User: I want to learn what makes a small binder better against one target, a transcriptional regulator from Mangrovibacter. The sequence may be only one domain of it.
Target: MTASKCKAELMAKMTAARAALQCYSELRRAKGYMSVNEGLQLRETLLALCNDFRDEWPAIRDDLPGSEITDFHRAIEAVASASLCLLSGGHDCPSYITVDARKLQACIDDLDKCLNHLCSHAEDGVT
Starting binder, 68 residues: MSRRRRDRSRSREERAEELLELLEGLAKELGFDSLEDVIEEVPDYVEYFDDDEINFAIRIVRFLLWLR

In silico complex, binder last:
């Protein structure tokens, strides 16, 4: 497809990932723990996004300004980093990799900042 | 019906060792500070990860290495 369509699809997927991660983070904070099953579908979704990024990124990178290249790169790094924060060691509680809720939230905040920056480019010429 | 263990030549131990090697490679590429603690902690408890978690972690770390 066109690079513009691939860019829009990746942005939509990363936006959905941010929302799902935020929901997961809020639920974990409210419950005090999350089971492996409660994170399983989210992990599958995030891995699929990483794979889609790998497949589509070479096609869109050459058409992007450097600031957007940086924003996309940091956004998908944040997705991958958040994904590792979901590892539980086979326990119902995040045990060793995801025990620090601040690290998960930092990844979500980085993703959000990158997505907000990417979206503000669309309004760049208004005033 | 027992259909487990046909493919155990790629044992959990071999996949765990692959994960540790990939994590060491990623640590050498390190420019992503929030990930550093995760990279350093995985070796301490990789033996407690189930097969799906090991495979997931391998795929994510391979992706991060590709991205670099």
């Amino acid at each position: 497809m066109t690079a513009s369509k691939c860019k829009a699809e990746l942005m939509a997927k990363m936006t959905a990932a941010r929302a799902a991660l935020q929901c997961y983070s809020e639920l974990r904070r409210a419950k005090g723990y999350m089971s492996v099953n409660e994170g399983l579908q989210l992990r599958e979704t995030l891995l699929a996004l990483c794979n889609d990024f790998r497949d589509e990124w070479p096609a869109i990178r050459d058409d992007l300004p450097g600031s957007e290249i940086t924003d996309f790169h940091r956004a998908i790094e944040a997705v991958a980093s958040a994904s590792l924060c979901l590892l539980s060691g086979g326990h119902d509680c995040p045990s060793y990799i995801t025990v620090d809720a601040r690290k998960l939230q930092a990844c979500i905040d980085d993703l959000d900042k990158c997505l907000n920056h990417l979206c503000s480019h669309a309004e760049d010429g208004v005033t | 019906m027992s259909r487990r263990r046909r493919d155990r030549s790629r044992s959990r131990e071999e996949r765990a060792e692959e994960l540790l090697e990939l994590l060491e490679g990623l640590a050498k590429e390190l420019g992503f500070d929030s990930l550093e603690d995760v990279i350093e902690e995985v070796p301490d408890y990789v033996e407690y990860f189930d097969d799906d978690e090991i495979n997931f972690a391998i795929r994510i770390v391979r992706f991060l290495l590709w991205l670099r």
How does this design sit on the target?

Reply: Mostly through its last helix. The binder's Phe56, Ile60, Phe63, Leu64 and Leu67 lie against a largely nonpolar patch of the target that includes Leu47, Cys50, Phe53, Ile76, Ala80 and Leu84, and the binder's Trp66 covers the target's Phe53, Arg54 and Trp57. Around this sit polar contacts: the binder's Glu53 pairs with the target's Arg43 and hydrogen-bonds around Ser88, and its Arg68 pairs with the target's Glu77. The binder's middle helix adds Leu35 on Ser81, Asp37 on Lys103, Val38 on Leu84, and Tyr45 on Tyr96 and Ile97. Just before that helix, Phe32 rests on Glu77. Everything here, poses and effects alike, is what a structure prediction model expects, not a measurement, and real binding may differ.

User: Start with the last helix. What does R59M/F63W do?

Reply: This variant is predicted to impair binding, so the starting design remains the incumbent. Met59 stays on the target's Leu47, as Arg59 did. Trp63 keeps all of Phe63's contacts and adds a hydrogen bond to the backbone of Cys50. However, the binder's Trp66 loses the target's Phe53 and Trp57. Perhaps the bulkier Trp63 disturbs its neighbour, though the two substitutions are not separated.

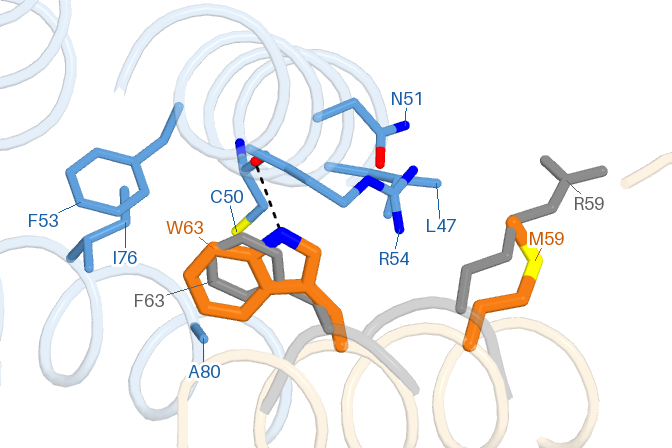
R59M/F63W near the target's Leu47, Cys50, Phe53, Arg54 and Ile76, with the old side chains gray, the new ones orange and the target's residues blue. In every panel, a dashed line is a polar contact in that particular model; the text follows the consensus of the predictions, so the two can differ.

User: And F32Y/V38E, at the loop and the middle helix?

Reply: The predicted effect is close to neutral, and the incumbent stays. That is surprising, because Tyr32 no longer holds the target's Glu77 and Glu38 no longer holds Leu84. The binder's Leu35, Asp37 and Glu53 also lose contacts with Ser81, Lys103 and Arg43. The contacts do not explain why so much can go at so little predicted cost.

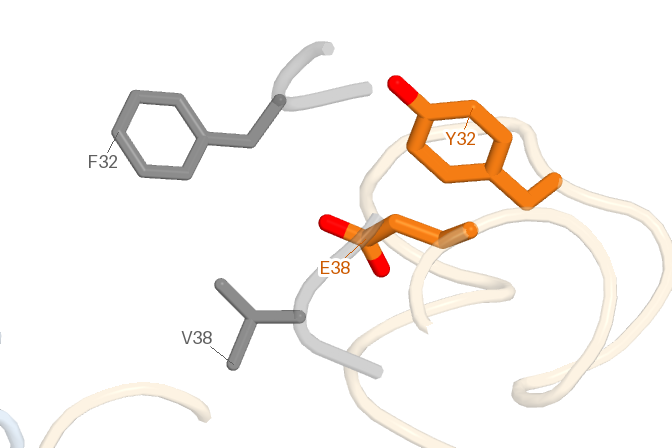
F32Y/V38E, with the old binder laid onto the new pose and no target residue close enough to draw.

User: What about three aromatic positions at once, Y45F/F56Y/F63H?

Reply: This variant is expected to be a much weaker binder, and the incumbent is unchanged. Before, Tyr45 met the target's Tyr96 and Ile97, Phe56 lay across Arg43, Leu47, Ser83 and Leu87, and Phe63 filled the area around Cys50, Phe53 and Ile76. The new pose is too uncertain to read contacts from. More polar side chains at 56 and 63 may suit those nonpolar neighbours poorly, but no single substitution can be blamed.

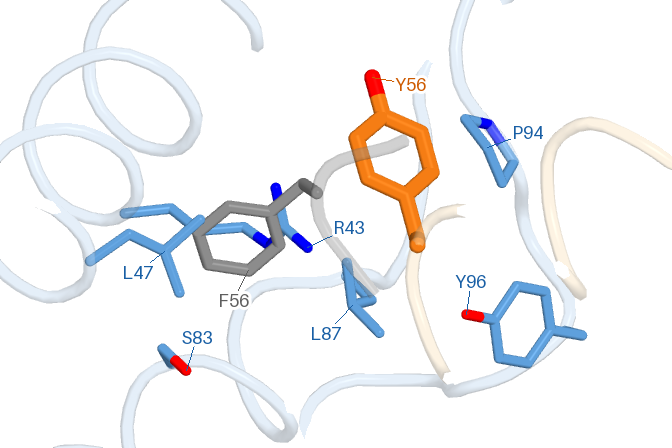
F56Y near the target's Arg43, Leu47, Ser83 and Leu87.

User: Next, F49V/L64K?

Reply: Binding is again predicted to be strongly impaired, so nothing carries forward. Phe49 had covered the target's Leu87 and Gly89, while Leu64 sat on Glu77 and Ala80. The model gives no dependable placement for the replacements. Lysine could in principle attract Glu77, yet its charge may be a poor match for the nonpolar surface beside it. The smaller Val49 could also contribute.

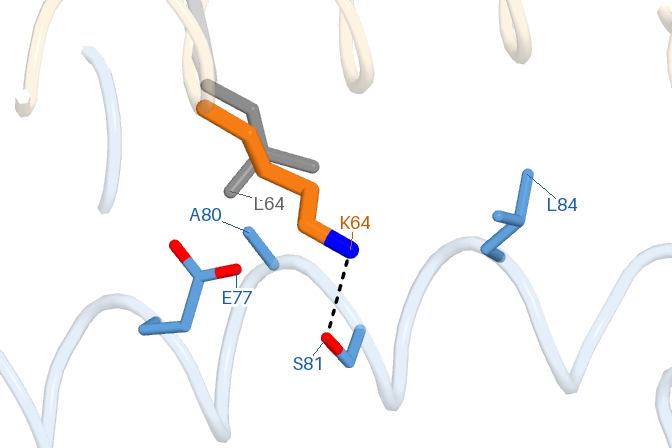
L64K near the target's Glu77, Ala80, Ser81 and Leu84.

User: How does I60V/F63K/L67G fare?

Reply: The predicted effect is strongly negative, and the incumbent holds. All three positions face the target: Ile60 touches Leu47, Ala80, Ser83 and Leu84; Phe63 reaches Cys50, Phe53, Arg54, Ile76 and Ala80; Leu67 covers His73, Ile76 and Glu77. Together the substitutions remove nonpolar bulk and add a charge, a likely reason for the drop. The new pose is not reliable enough to say more.

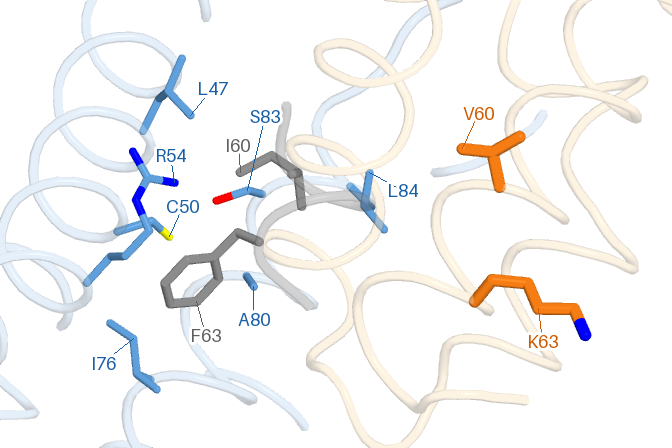
F63K/I60V, laid onto the earlier design's pose, near the target's Leu47, Cys50, Ile76, Ala80 and Leu84.

User: Back to the middle helix, with V42I/Y45D?

Reply: It is expected to be a much weaker binder and is set aside. Position 42 has no steady target contact before or after. Asp45 loses Tyr45's hold on the target's Tyr96 and Ile97, and the whole binder shifts, costing Phe32, Leu35 and Asp37 their contacts with Glu77, Ser81 and Lys103. A short, charged side chain cannot replace an aromatic ring there, which may be part of the cause.

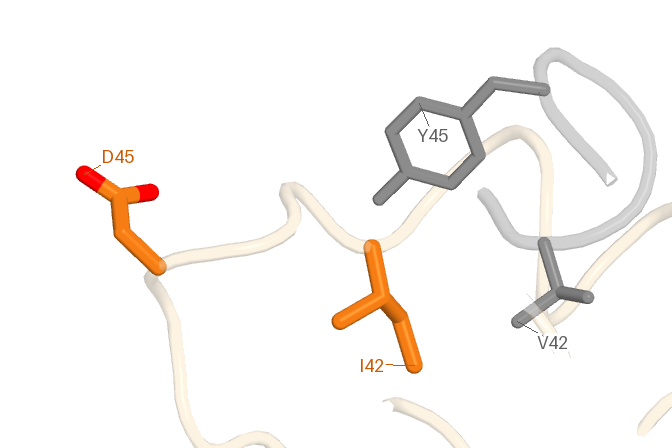
Y45D/V42I, with the old binder laid onto the shifted pose and no target residue close enough to draw.

User: Does Y45D look different when paired with R68Q?

Reply: Binding is still predicted to be impaired, plainly rather than drastically, and the incumbent stays. Asp45 again touches nothing steadily, and Gln68 lacks the salt bridge Arg68 made with the target's Glu77. The pose moves here too, and Leu35, Val38 and Phe49 lose Ser81, Leu84 and Leu87. Losing the ring at 45 may matter, but so may losing the charge pair at 68.

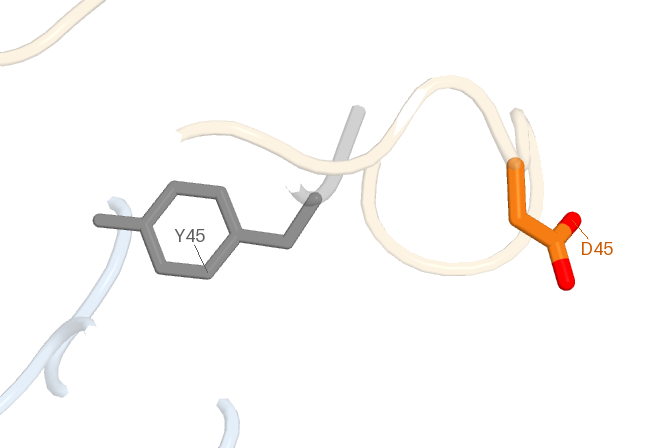
Y45D, with the old binder laid onto the shifted pose and no target residue close enough to draw.

User: Then a gentler change at 45, in Y45F/I60S?

Reply: The variant is predicted to bind far worse, leaving the incumbent in place. Phe45 keeps the target's Tyr96 but loses Ile97. Ser60 gains a hydrogen bond to Ser83 and still meets Leu84, but gives up Leu47 and Ala80. The pose shifts, and Phe32, Leu35 and Asp37 lose their contacts. A small polar side chain probably fills this nonpolar site poorly, though Y45F may share the blame.

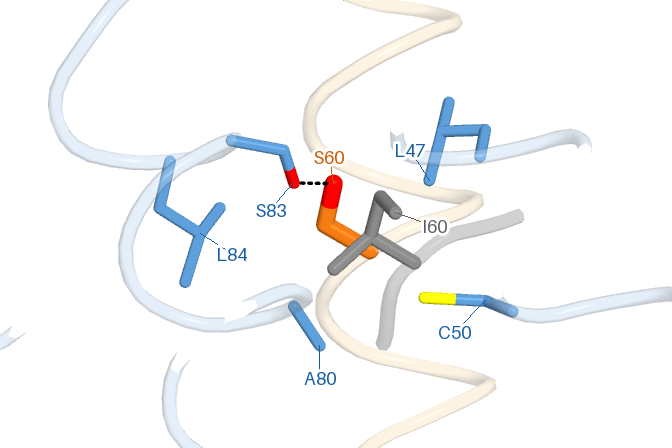
I60S near the target's Leu47, Ala80, Ser83 and Leu84.

User: What of L30T/V38I?

Reply: This one is predicted to improve binding, and it becomes the incumbent. Position 30 has no steady target contact either way. Val38 touched only the target's Leu84; Ile38 reaches Ser81, Leu84, Cys85 and Lys103. The extra nonpolar reach is a plausible reason for the gain, although L30T came along with it. There is a small price, as Phe49 and Glu53 lose their contacts with Gly89.

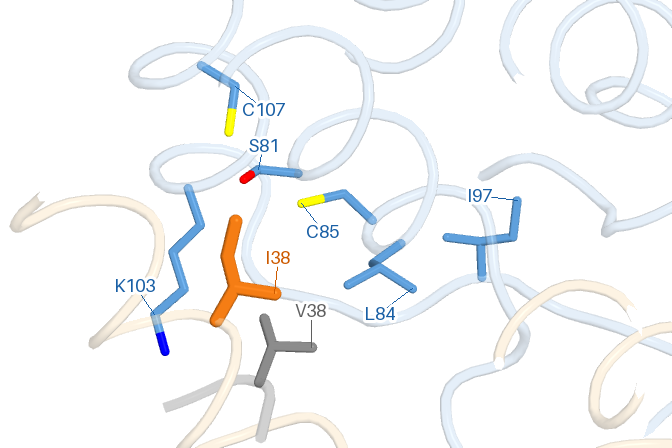
V38I near the target's Ser81, Leu84, Cys85 and Lys103.

User: On that new incumbent, what does Y45D/Y48D do?

Reply: It is expected to weaken binding greatly, so the incumbent is kept. In this design Tyr45 lies on the target's Gly89, and Tyr48 only grazes Ser88 and Gly90. Asp45 finds no steady contact, while Asp48 hydrogen-bonds to His91. The pose shifts, and Phe32, Ser34 and Ile38 lose Glu77, Asp110 and Ser81. One new polar contact apparently does not make up for two lost rings.

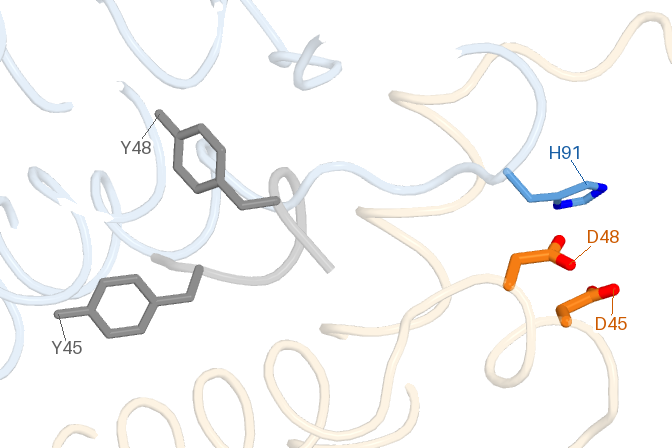
Y45D/Y48D, with the old binder laid onto the new pose, near the target's His91.

User: D37T/F56M?

Reply: The predicted effect is strongly negative, and the incumbent stands. The contact changes look modest: Thr37 still touches the target's Lys103, and Met56 keeps Arg43, Leu47 and Leu87 while losing Ser83. Methionine is nonpolar but has no aromatic ring, which may matter at 56. Even so, the contacts do not account for so large a drop.

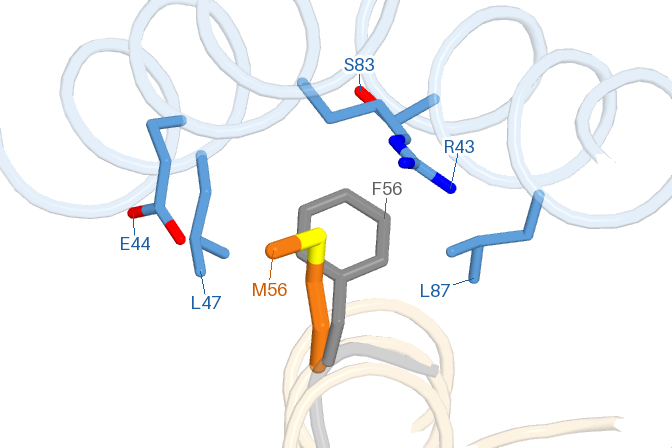
F56M near the target's Arg43, Leu47, Ser83 and Leu87.

User: Now F32Y/E53D?

Reply: Binding is predicted to be impaired, and the incumbent remains. Tyr32 keeps the target's Glu77 but loses His73. Asp53, one carbon shorter than glutamate, pairs with Arg43 and hydrogen-bonds to His91, but loses Leu87 and the hydrogen bonds at Ser88. Elsewhere, Ser34 lets go of Asp110 and Ile38 of Ser81, while Asp37 gains a salt bridge with Lys103. With gains and losses this mixed, the contacts do not settle the cause.

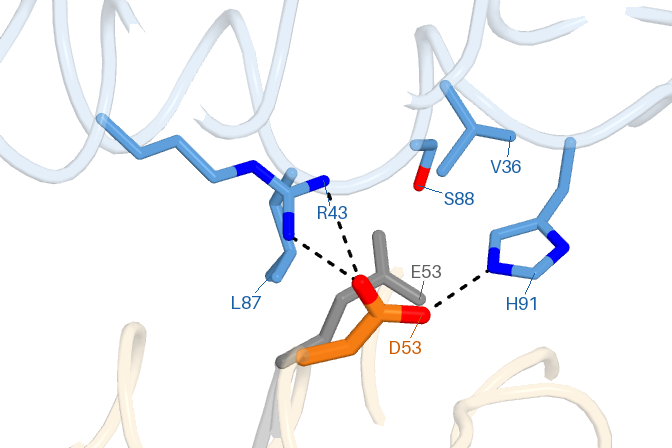
E53D near the target's Arg43, Leu87, Ser88 and His91.

User: And F32Y again, this time in F32Y/S34I/V46I?

Reply: This variant is predicted to be a stronger binder and becomes the incumbent. Tyr32 stays on the target's Glu77, adds Ala78, and hydrogen-bonds to Asp110. Ser34 had made a hydrogen bond to Asp110; Ile34 instead rests on Ala106. Position 46 has no steady contact before or after. A likely reading is that Tyr32 takes over the polar contact while Ile34 adds a nonpolar one, with the credit shared.

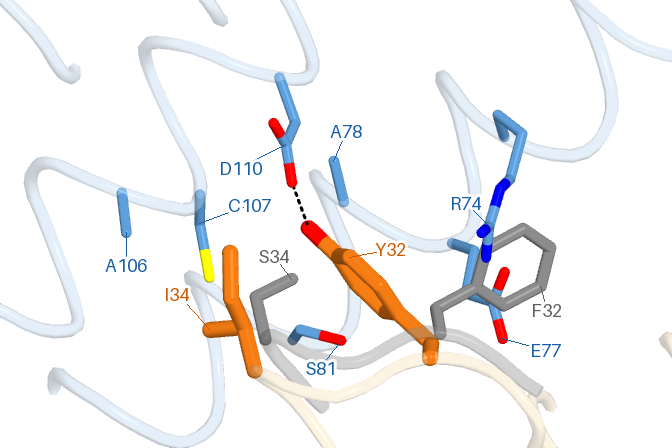
F32Y/S34I near the target's Glu77, Ala78, Ala106 and Asp110.

User: Two nonpolar swaps next, I34L/L35F?

Reply: The variant is expected to bind far less well, so the incumbent is unchanged. Leu34 loses the target's Ala106 and only brushes Asp110, and Tyr32 loses Asp110 altogether. Phe35 still sits on Ser81. Leucine is as nonpolar as isoleucine but shaped differently, so fit may be the issue; the larger Phe35 could equally be responsible.

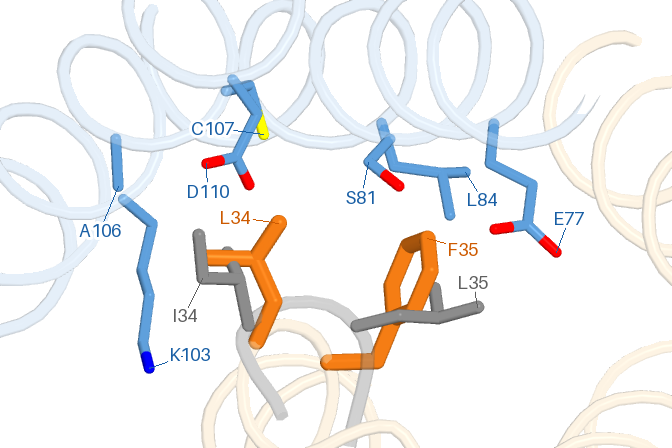
I34L/L35F near the target's Ser81, Ala106 and Asp110.

User: What about D7F/E53D?

Reply: Little change is predicted, and the incumbent stays. Position 7 touches nothing steadily. Asp53 keeps the salt bridge with the target's Arg43 and the contact with Leu87 but drops the hydrogen bonds at Ser88. Since it keeps the negative charge, its pairing with Arg43 may soften that loss.

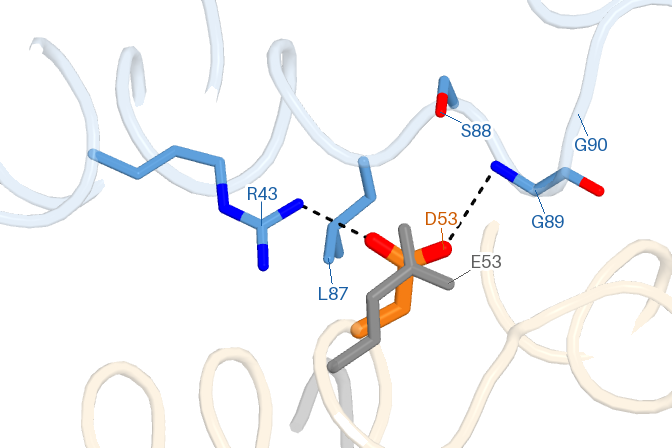
E53D near the target's Arg43, Leu87 and Ser88.

User: I38N/F63H/R68F?

Reply: Binding is predicted to be severely impaired, and the incumbent holds. Asn38 trades four contacts for a hydrogen bond to the target's Lys103. His63 hydrogen-bonds to Asn51 but loses Phe53, Ile76 and Ala80. Phe68 lies on His73 and Glu77 without the old salt bridge. Polar side chains at 38 and 63 probably suit their nonpolar surroundings badly, though the shares are unknown.

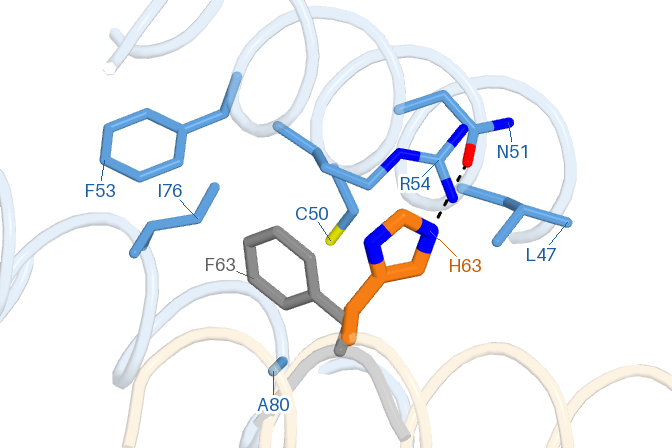
F63H near the target's Cys50, Asn51, Phe53, Ile76 and Ala80.

User: And D37S/E53Q/F63I?

Reply: The predicted effect is about neutral, so the incumbent is retained. Ser37 hydrogen-bonds to the target's Lys103 through both backbone and side chain. Gln53 keeps Leu87 but loses the salt bridge with Arg43 and the hydrogen bonds at Ser88. Ile63 keeps only Cys50 of Phe63's five contacts. It is still nonpolar, which may help, but the contacts do not fully explain so mild a result.

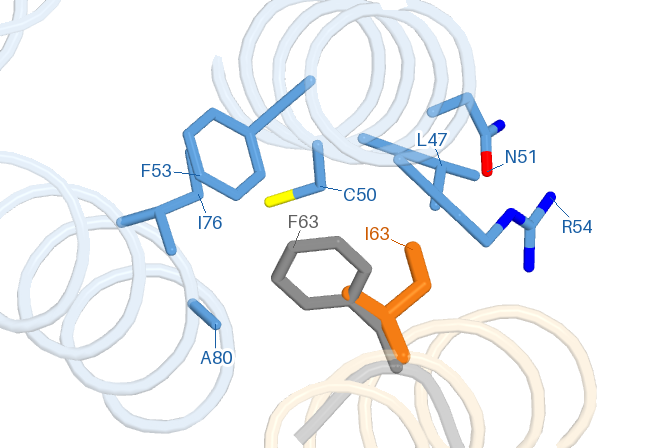
F63I near the target's Cys50, Phe53, Arg54, Ile76 and Ala80.

User: Position 37 once more, with D37E/R68Q?

Reply: Binding is predicted to improve, and this variant becomes the incumbent. Glu37 stays on the target's Lys103 and adds a salt bridge with Arg102. Gln68 exchanges Arg68's salt bridge with Glu77 for a hydrogen bond. The longer acid probably reaches the second positive charge better, but R68Q cannot be ruled out as a contributor.

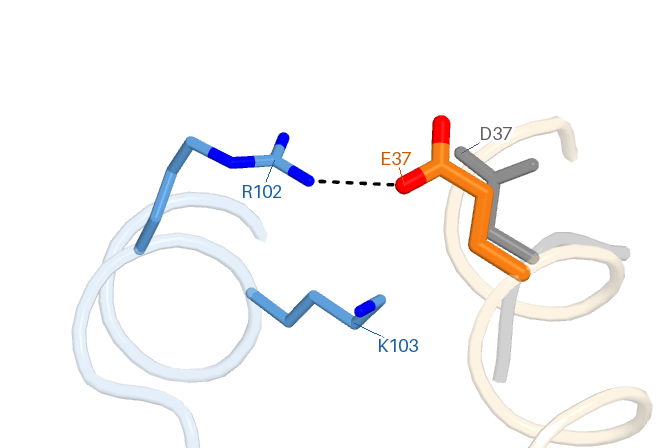
D37E near the target's Arg102 and Lys103.

User: Which design is best overall, then?

Reply: That last incumbent, predicted to be a far stronger binder than the starting design. It combines L30T, F32Y, S34I, D37E, V38I, V46I and R68Q.
Final binder: MSRRRRDRSRSREERAEELLELLEGLAKETGYDILEEIIEEVPDYIEYFDDDEINFAIRIVRFLLWLQ

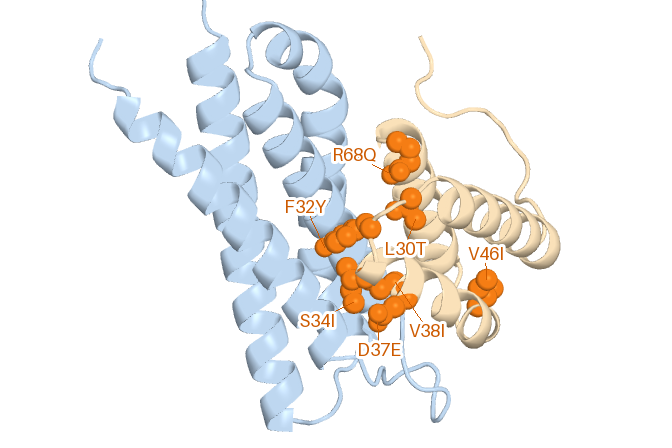
The whole final complex, with the target pale blue, the binder pale orange, and the side chains that differ from the start as orange spheres.

User: What does this target want from a binder?

Reply: The predictions favor a nonpolar last helix. Phe56, Ile60, Phe63, Leu64 and Leu67 cover the target's patch from Leu47 to Leu84, and polar, charged or much smaller replacements there appear only in variants predicted to be much weaker. Position 63 looks best as Phe: Trp came with a plain loss, while Ile was tolerated in one combination.

On the middle helix, they favor Ile38 against Ser81, Leu84 and Cys85, and Ile34 against Ala106, alongside Tyr32 for Asp110. An acid at 37 suits the positive Arg102 and Lys103, with Glu the favored choice. Tyr45 is best left alone, since Asp and Phe there always accompanied losses, though never in isolation.

Some positions are less clear. Glu53 can apparently become Asp or Gln at little cost in some combinations, and Gln68 appears in both a weaker and a stronger variant. Above all, avoid putting polar or charged groups against the nonpolar patch for the sake of one new hydrogen bond: His63 and Ser60 each gained one, in variants predicted to bind far worse.